# Nanobody swaps against copper resistance protein CopC

Target, CopC from Alphaproteobacteria: MNHFLKLLTLVSFGTAVFSQALAHSDIEMTIPDNEAILEEVPETITIHMISKVRLTKVEMQYEDHPIVKIDISEYKKFQKEFTLTIETMGAGIYGIFWRALGQDGHPMNGSFTFTVIE

Starting nanobody, numbered sequentially like the target: QVQLVESGGGSVQAGGSLRLSCAASGKISPTDKVGWFRQAPGKEREGVAALGVASGSTYYADSVKGRFTVSLDNAKNTVYLQMNSLKPEDTALYYCAAARWQFGLTGLNAPYEYWGQGTQVTVSA

Backbone model:
């Protein structure tokens, strides 16, 4: 499943679809794409922001395992692209949650998922 | 959208076994979680077991660990609950349910949105 399918599910019965889309308004794209289905676990994830931001937190949850923090220590400046190493956990669903500050100081957050099947 | 139909319920003596089936009429997504729930008369519905579709990871209530096993047959689009060493307190209406995975909502606490009609399990002493 890809992020276009997520947008289609947001179109049911009027405005509910637009509310779900707002959760991703600050992201240009991610690698993997949101809701992507993959055959191998990626070693990294990439987040492309629409504008320059400073990451403040990135968390990952694999399936129902405890949430873990992803190391963002190399990214200390405002920038648009972030490539982060993740721990490979095998087949299953991976959720990513991130927080950032815009250059004007406003806080932002978002999330995406991908699923690995063998 | 998925529709769920349970089967395999019935009456059995204590110590016996039953296998419940949950057939899905739509596609079960790899992003889904399938759970089994039960409700005895006069009690609140409780979670029994759950399975992550992509990983095959399983979760069990303490009261059924070691006795119940949840599994998935992808080819038949069917989730099973194998119930062994049944006890009278296992008597209940058993439901199959499905949820999408959500960050921070784990196991039997996922937001199950799709429910079957239930199948009765009766265990006599």
């Amino acid at each position: 499943m890809n992020h276009f399918l997520k947008l289609l599910t947001l179109v049911s019965f009027g405005t509910a679809v637009f509310s779900q889309a707002l959760a991703h308004s600050d992201i240009e794209m991610t690698i993997p794409d949101n809701e992507a289905i993959l055959e191998e676990v990626p070693e990294t994830i990439t987040i492309h922001m629409i504008s320059k931001v400073r990451l403040t937190k990135v968390e990952m949850q694999y399936e129902d395992h405890p949430i873990v923090k992803i190391d963002i220590s190399e990214y200390k400046k405002f920038q648009k692209e972030f490539t982060l190493t993740i721990e490979t956990m095998g087949a299953g669903i991976y959720g990513i949650f991130w927080r950032a500050l815009g250059q004007d100081g406003h806080p932002m957050n978002g999330s995406f998922t991908f699923t690995v099947i063998e | 959208q998925v529709q769920l139909v349970e089967s395999g319920g019935g009456s059995v003596q204590a110590g016996g076994s039953l296998r419940l089936s949950c057939a899905a009429s739509g596609k079960i997504s790899p992003t889904d979680k399938v759970g089994w729930f039960r409700q005895a008369p006069g009690k609140e519905r409780e979670g029994v077991a759950a399975l992550g579709v992509a990983s095959g990871s399983t979760y069990y209530a303490d009261s059924v660990k070691g006795r119940f096993t949840v599994s998935l047959d992808n080819a038949k689009n069917t989730v099973y609950l194998q119930m062994n060493s049944l006890k009278p307190e296992d008597t209940a209406l058993y439901y199959c349910a499905a949820a999408r995975w959500q960050f921070g909502l784990t196991g039997l606490n996922a937001p199950y949105e799709y429910w079957g009609q239930g199948t009765q399990v009766t265990v006599s002493a």

All structures and outcomes here were computed rather than measured, with each mutant judged at its predicted interface.

## P30Q, Y59R and F103I

The binder's P30, in CDR1, rested on target I117, while Y59 in CDR2 had no regular partner. F103 in CDR3 lay across target E59, M60, Q61, I67, G95 and F97. The P30Q/Y59R/F103I mutant was predicted to bind far worse, and could not be placed reliably. Isoleucine may have covered too little of the ring's broad patch, but no swap was isolated.

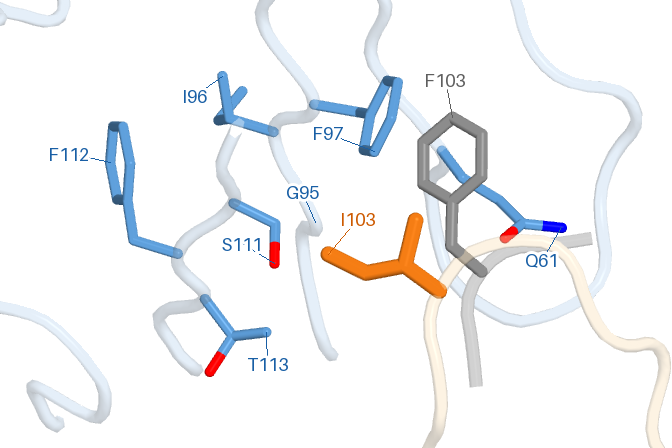
F103I near target Q61, G95 and F97, with the old side chain gray, the new one orange and target residues blue. Here and below, any dashes link polar atoms that lie close in one sampled model; only those that persist from model to model count as bonds in the text.

## T31I and L105A

T31 in CDR1 leaned on target I93, and L105 in CDR3 made no lasting contact. Together, T31I and L105A were a large loss for predicted binding. No dependable pose emerged to show whether added bulk at 31 or lost loop support at 105 mattered.

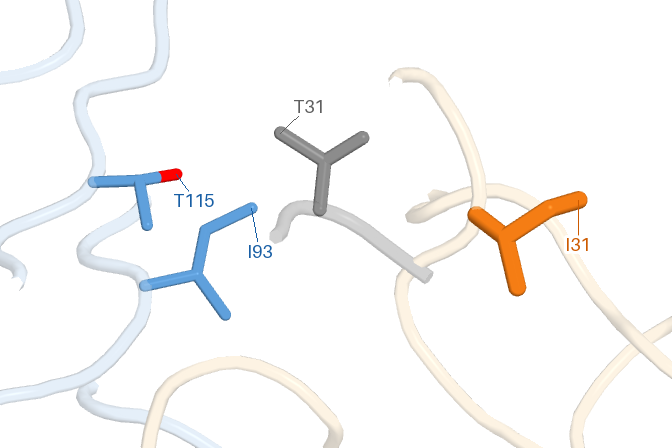
T31I overlaid on the earlier pose, beside target I93 and T115.

## T106W

T106 in CDR3 sat against target D64. The model indicated that T106W greatly weakened the interface. The mutant's placement was uncertain, but an indole was plausibly too large for this polar spot.

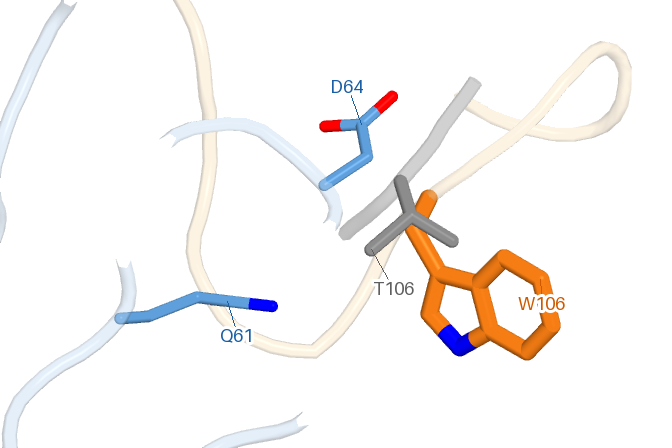
T106W overlaid on the earlier pose, beside target Q61 and D64.

## Y59F

The binder's Y59 had no consistent target contact. The Y59F mutant was predicted to bind about as well and was not kept. Phenylalanine found no partner either, suggesting that the hydroxyl contributed little.

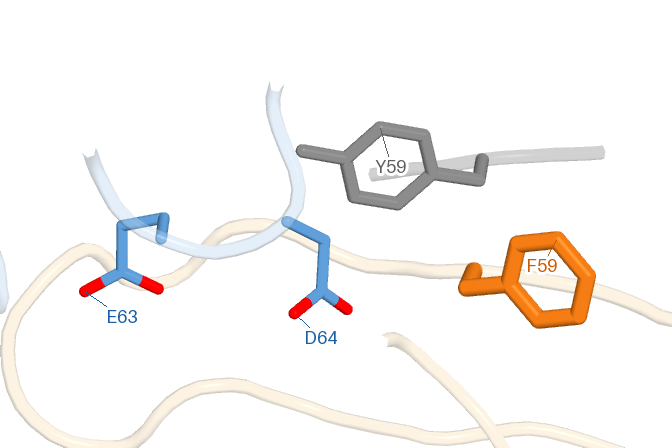
Y59F near target E63 and D64.

## S55N, W101I and G107Y

S55 in CDR2 hydrogen-bonded to target E63. In CDR3, W101 lay against target Q61, E63, I93, G95 and T113 and bonded to the E63 backbone, while G107's backbone bonded to target D64. Combining S55N, W101I and G107Y was a heavy loss for modelled binding, leaving no trustworthy pose. Isoleucine lacks tryptophan's broad face and NH donor, and tyrosine could have distorted the loop, but their effects could not be separated.

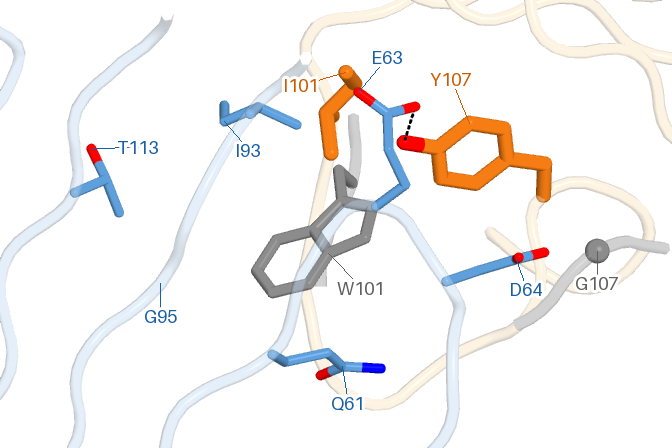
W101I and G107Y among target Q61, E63, D64 and I93.

## G104S

G104 in CDR3 made a backbone hydrogen bond to target Q61. According to the model, G104S sharply weakened the interface. No reliable pose was available to explain why so small an addition hurt this design.

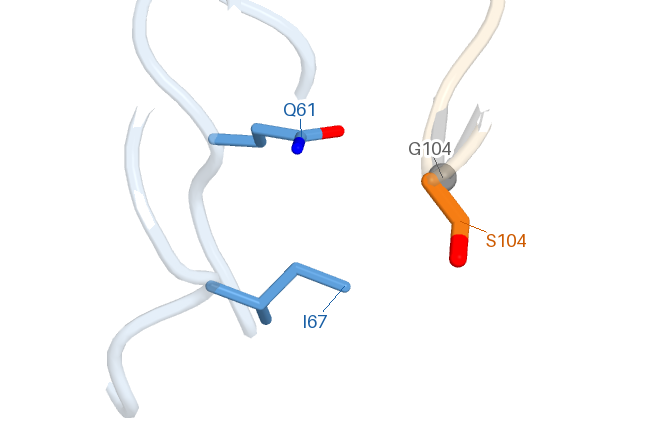
G104S near target Q61 and I67.

## G52A

G52 in CDR2 only grazed target E63. The G52A mutant was expected to bind about as well and was set aside. Alanine still only grazed E63, apparently too short to add useful surface. Binder T31's contact with target I93 and binder K33's salt bridge to target D64 disappeared without evident net cost.

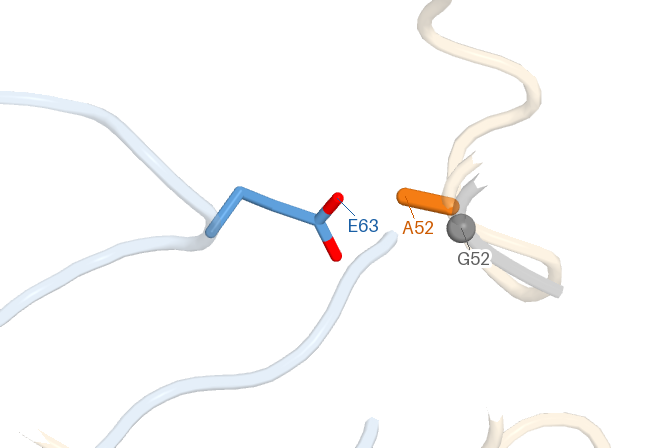
G52A beside target E63.

## T31S, G52F and S55I

Binder T31 touched target I93, G52 skimmed target E63, and S55 hydrogen-bonded to that glutamate. T31S, G52F and S55I together were a gain for predicted binding, making this the best design so far.

F52 lay against target E63 and D64, I55 met target A91 and G92, and S31 brushed target I93 and T115. Binder S57 bonded to E63, T106 bonded to target Q61 and W101 reached target Y94, although K33 lost its salt bridge. The new ring may have filled space that glycine left empty, but credit belonged to the combination.

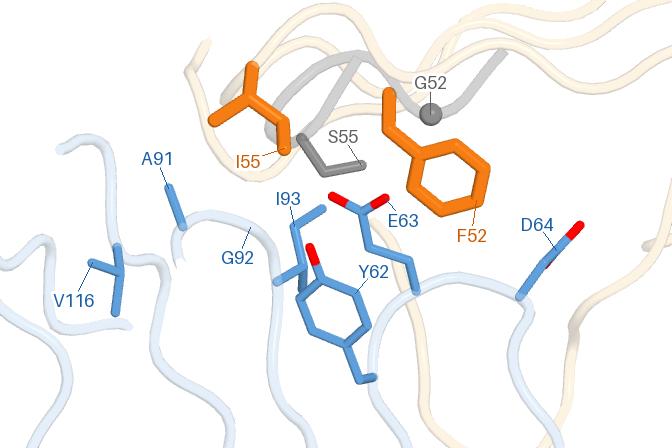
S55I and G52F among target E63, D64, A91 and G92.

## I55S

The binder's I55 rested on target A91 and G92. The model indicated that restoring serine with I55S strengthened the interface, and this became the best design so far.

S55 regained its hydrogen bond to target E63. Binder S31 now bonded to target T115 and W101 to target D64, while T106 lost its bond to target Q61. A hydroxyl probably suited the nearby carboxylate better than a hydrocarbon did. The earlier gain therefore seemed to come from T31S, G52F or both.

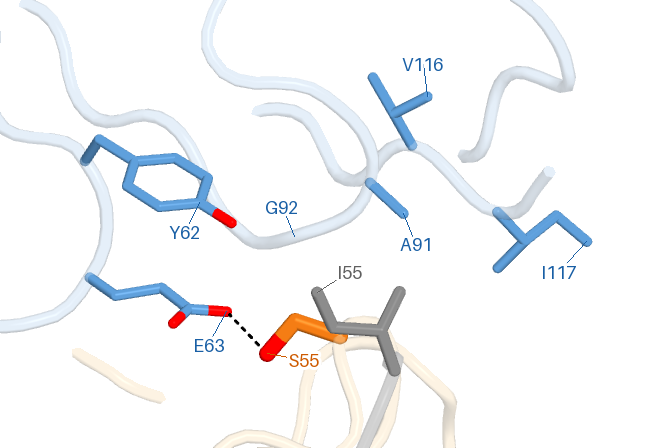
I55S near target E63, A91 and G92.

## Y59P and F103E

Binder Y59 lightly touched target E63 and H65, and F103 covered its original target patch plus I96. The Y59P/F103E mutant was predicted to bind much worse and had no credible placement. Glutamate would put a charge on a largely nonpolar patch near target E59, while proline could disturb the binder's backbone. Either might have been responsible.

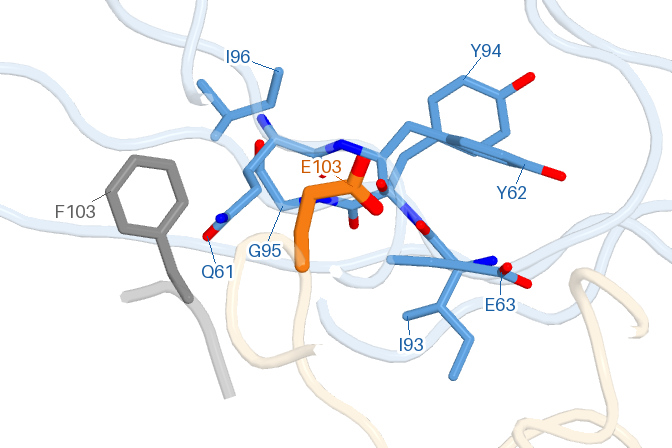
F103E overlaid on the earlier pose, near target Q61, G95 and I96.

## D32Y and Y59N

D32 in CDR1 grazed target I93, and binder Y59 skimmed target E63 and H65. D32Y with Y59N was a gain for computed binding and became the best design so far. Y32 still only grazed I93, and N59 brushed target D64, so the contacts explained little. Removing a negative charge facing an acidic site may have helped, though neither swap was tested alone.

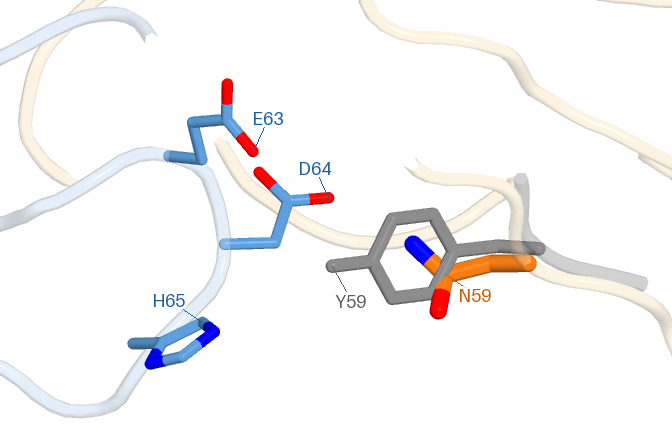
Y59N near target E63, D64 and H65.

## A54W

A54 in CDR2 nestled against target G92. In the model, A54W severely weakened the interface. Tryptophan lay on target I117 instead. Binder S57 and N59 gained hydrogen bonds to target E63 and D64, but the bonds from S31 to target T115 and W101 to D64 vanished. The bulky ring probably shifted the binder out of a closer fit.

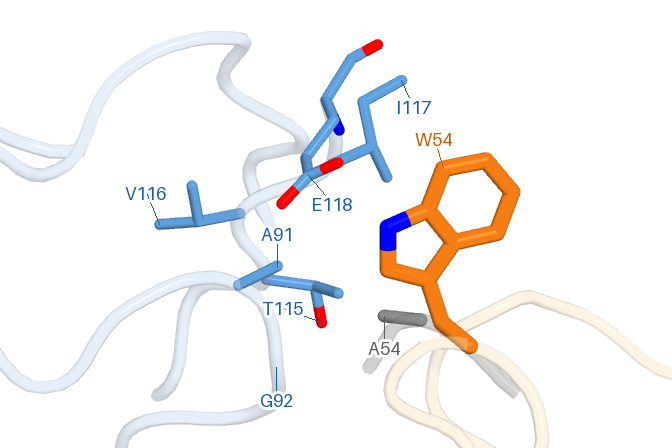
A54W near target A91, G92 and I117.

## S55T

The binder's S55 hydrogen-bonded to target E63. The S55T mutant was predicted to bind about as well and was not adopted. Threonine preserved the bond and pressed against target E63 and A91. Binder R100 settled against target E35, while A54 left target G92. Keeping the hydroxyl probably mattered more than adding a methyl.

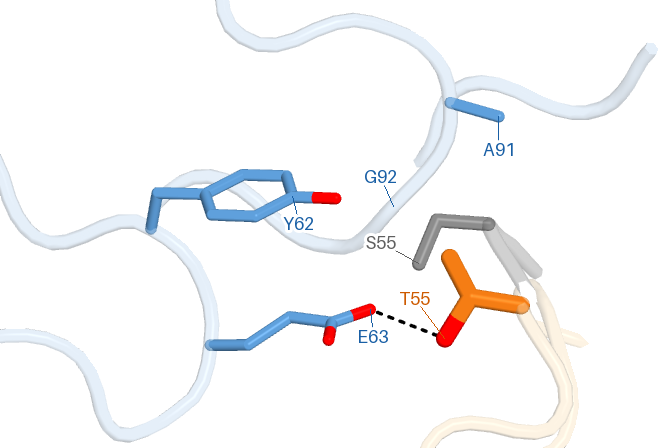
S55T beside target E63 and A91.

## S55A, R100Q and T106M

Binder S55 bonded to target E63, R100 in CDR3 brushed target E35, and T106 rested on target D64. The trio S55A, R100Q and T106M was a loss for predicted binding.

A55 touched target A91, Q100 had no regular partner, and M106 lay on target H65 and P66. New contacts from binder S57, W101 and L105 apparently did not offset the loss of the S55 bond, S31's bond to target T115, W101's bond to D64 and F52's contact with target I93. The missing hydroxyl was one possible cause among the three swaps.

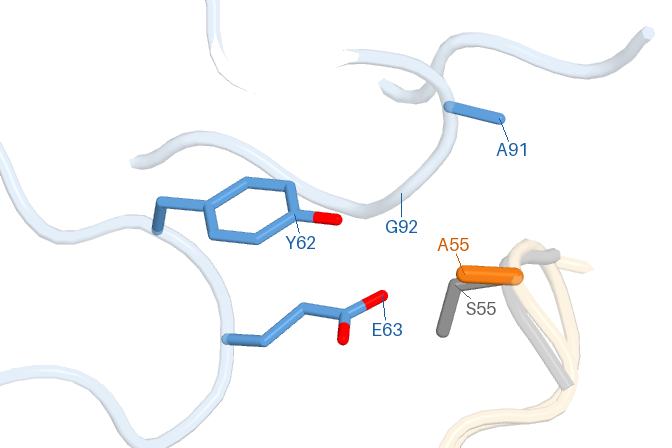
S55A near target E63 and A91.

## G104S with S31, Y32, F52 and N59 present

Binder G104 still bonded through its backbone to target Q61. Here the model indicated that G104S left the interface about as strong, and glycine was retained. Serine kept the backbone bond. Since the same swap had been damaging in the starting design, the intervening changes may have made the pose more tolerant.

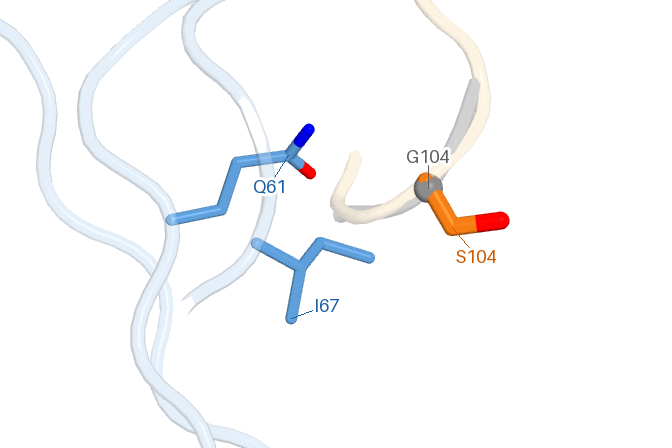
G104S beside target Q61 and I67.

## P30A, F103L and T106N

Binder P30 lay against target I37 and I117, F103 spanned its broad patch, and T106 met target D64. The P30A/F103L/T106N mutant was expected to bind far worse.

L103 retained only target F97, A30 skimmed target I93, T115 and I117, and N106 merely brushed D64. Binder N59 gained a bond to D64, but the S31–T115 and W101–D64 bonds and the F52–I93 contact were lost. Reduced coverage at 103 was a likely contributor, though not isolated.

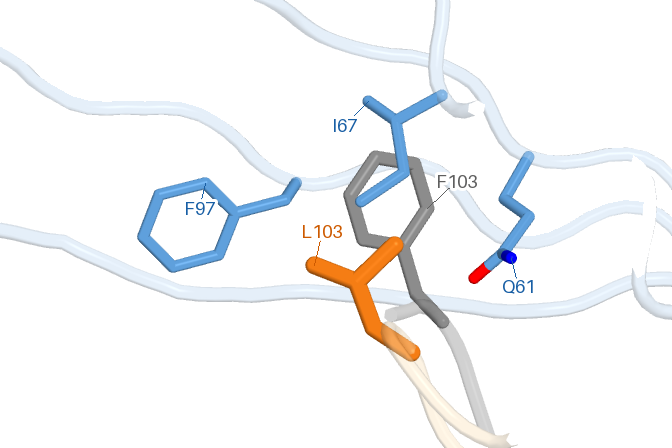
F103L near target Q61, I67 and F97, with the earlier binder overlaid on the new pose.

## The resulting design and the target's preferences

The best design overall carried T31S, D32Y, G52F and Y59N. It was predicted to bind far better than the start, with a confidently modelled interface.

Final nanobody: QVQLVESGGGSVQAGGSLRLSCAASGKISPSYKVGWFRQAPGKEREGVAALFVASGSTNYADSVKGRFTVSLDNAKNTVYLQMNSLKPEDTALYYCAAARWQFGLTGLNAPYEYWGQGTQVTVSA

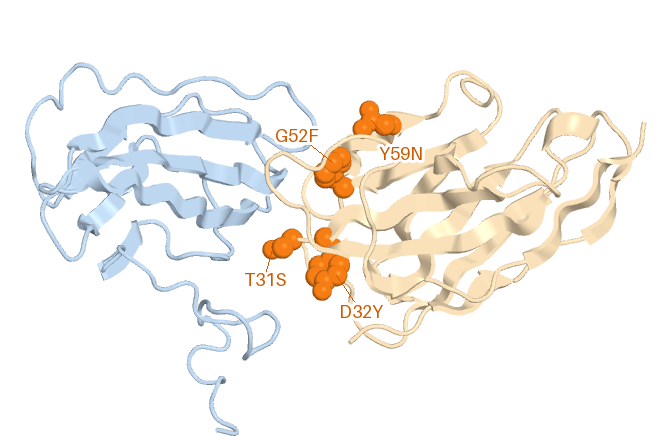
The whole final complex, with the target pale blue, the binder pale orange and side chains differing from the start as orange spheres.

The predictions favored broad aromatics in CDR3: binder W101 over target Q61, E63, I93 and G95, and F103 over the patch around target I67 and F97. Every mutant replacing either fared far worse, although each carried other swaps.

Target Q61, E63 and D64 anchored the hydrogen bonds, made by the binder's G104 and G107 backbones, W101 and a small hydroxyl side chain at 55, either serine or threonine. Binder F52 covered target E63, D64 and I93, S31 bonded to target T115, and P30 rested on target I37 and I117. Y32 and N59 helped as a pair despite little direct contact.

The predictions favored keeping binder positions 54 and 106 small and disfavored tryptophan at either. Isoleucine at 55 fell short of serine, and glycine was the safer choice at 104, where tolerance of serine depended on the rest of the design.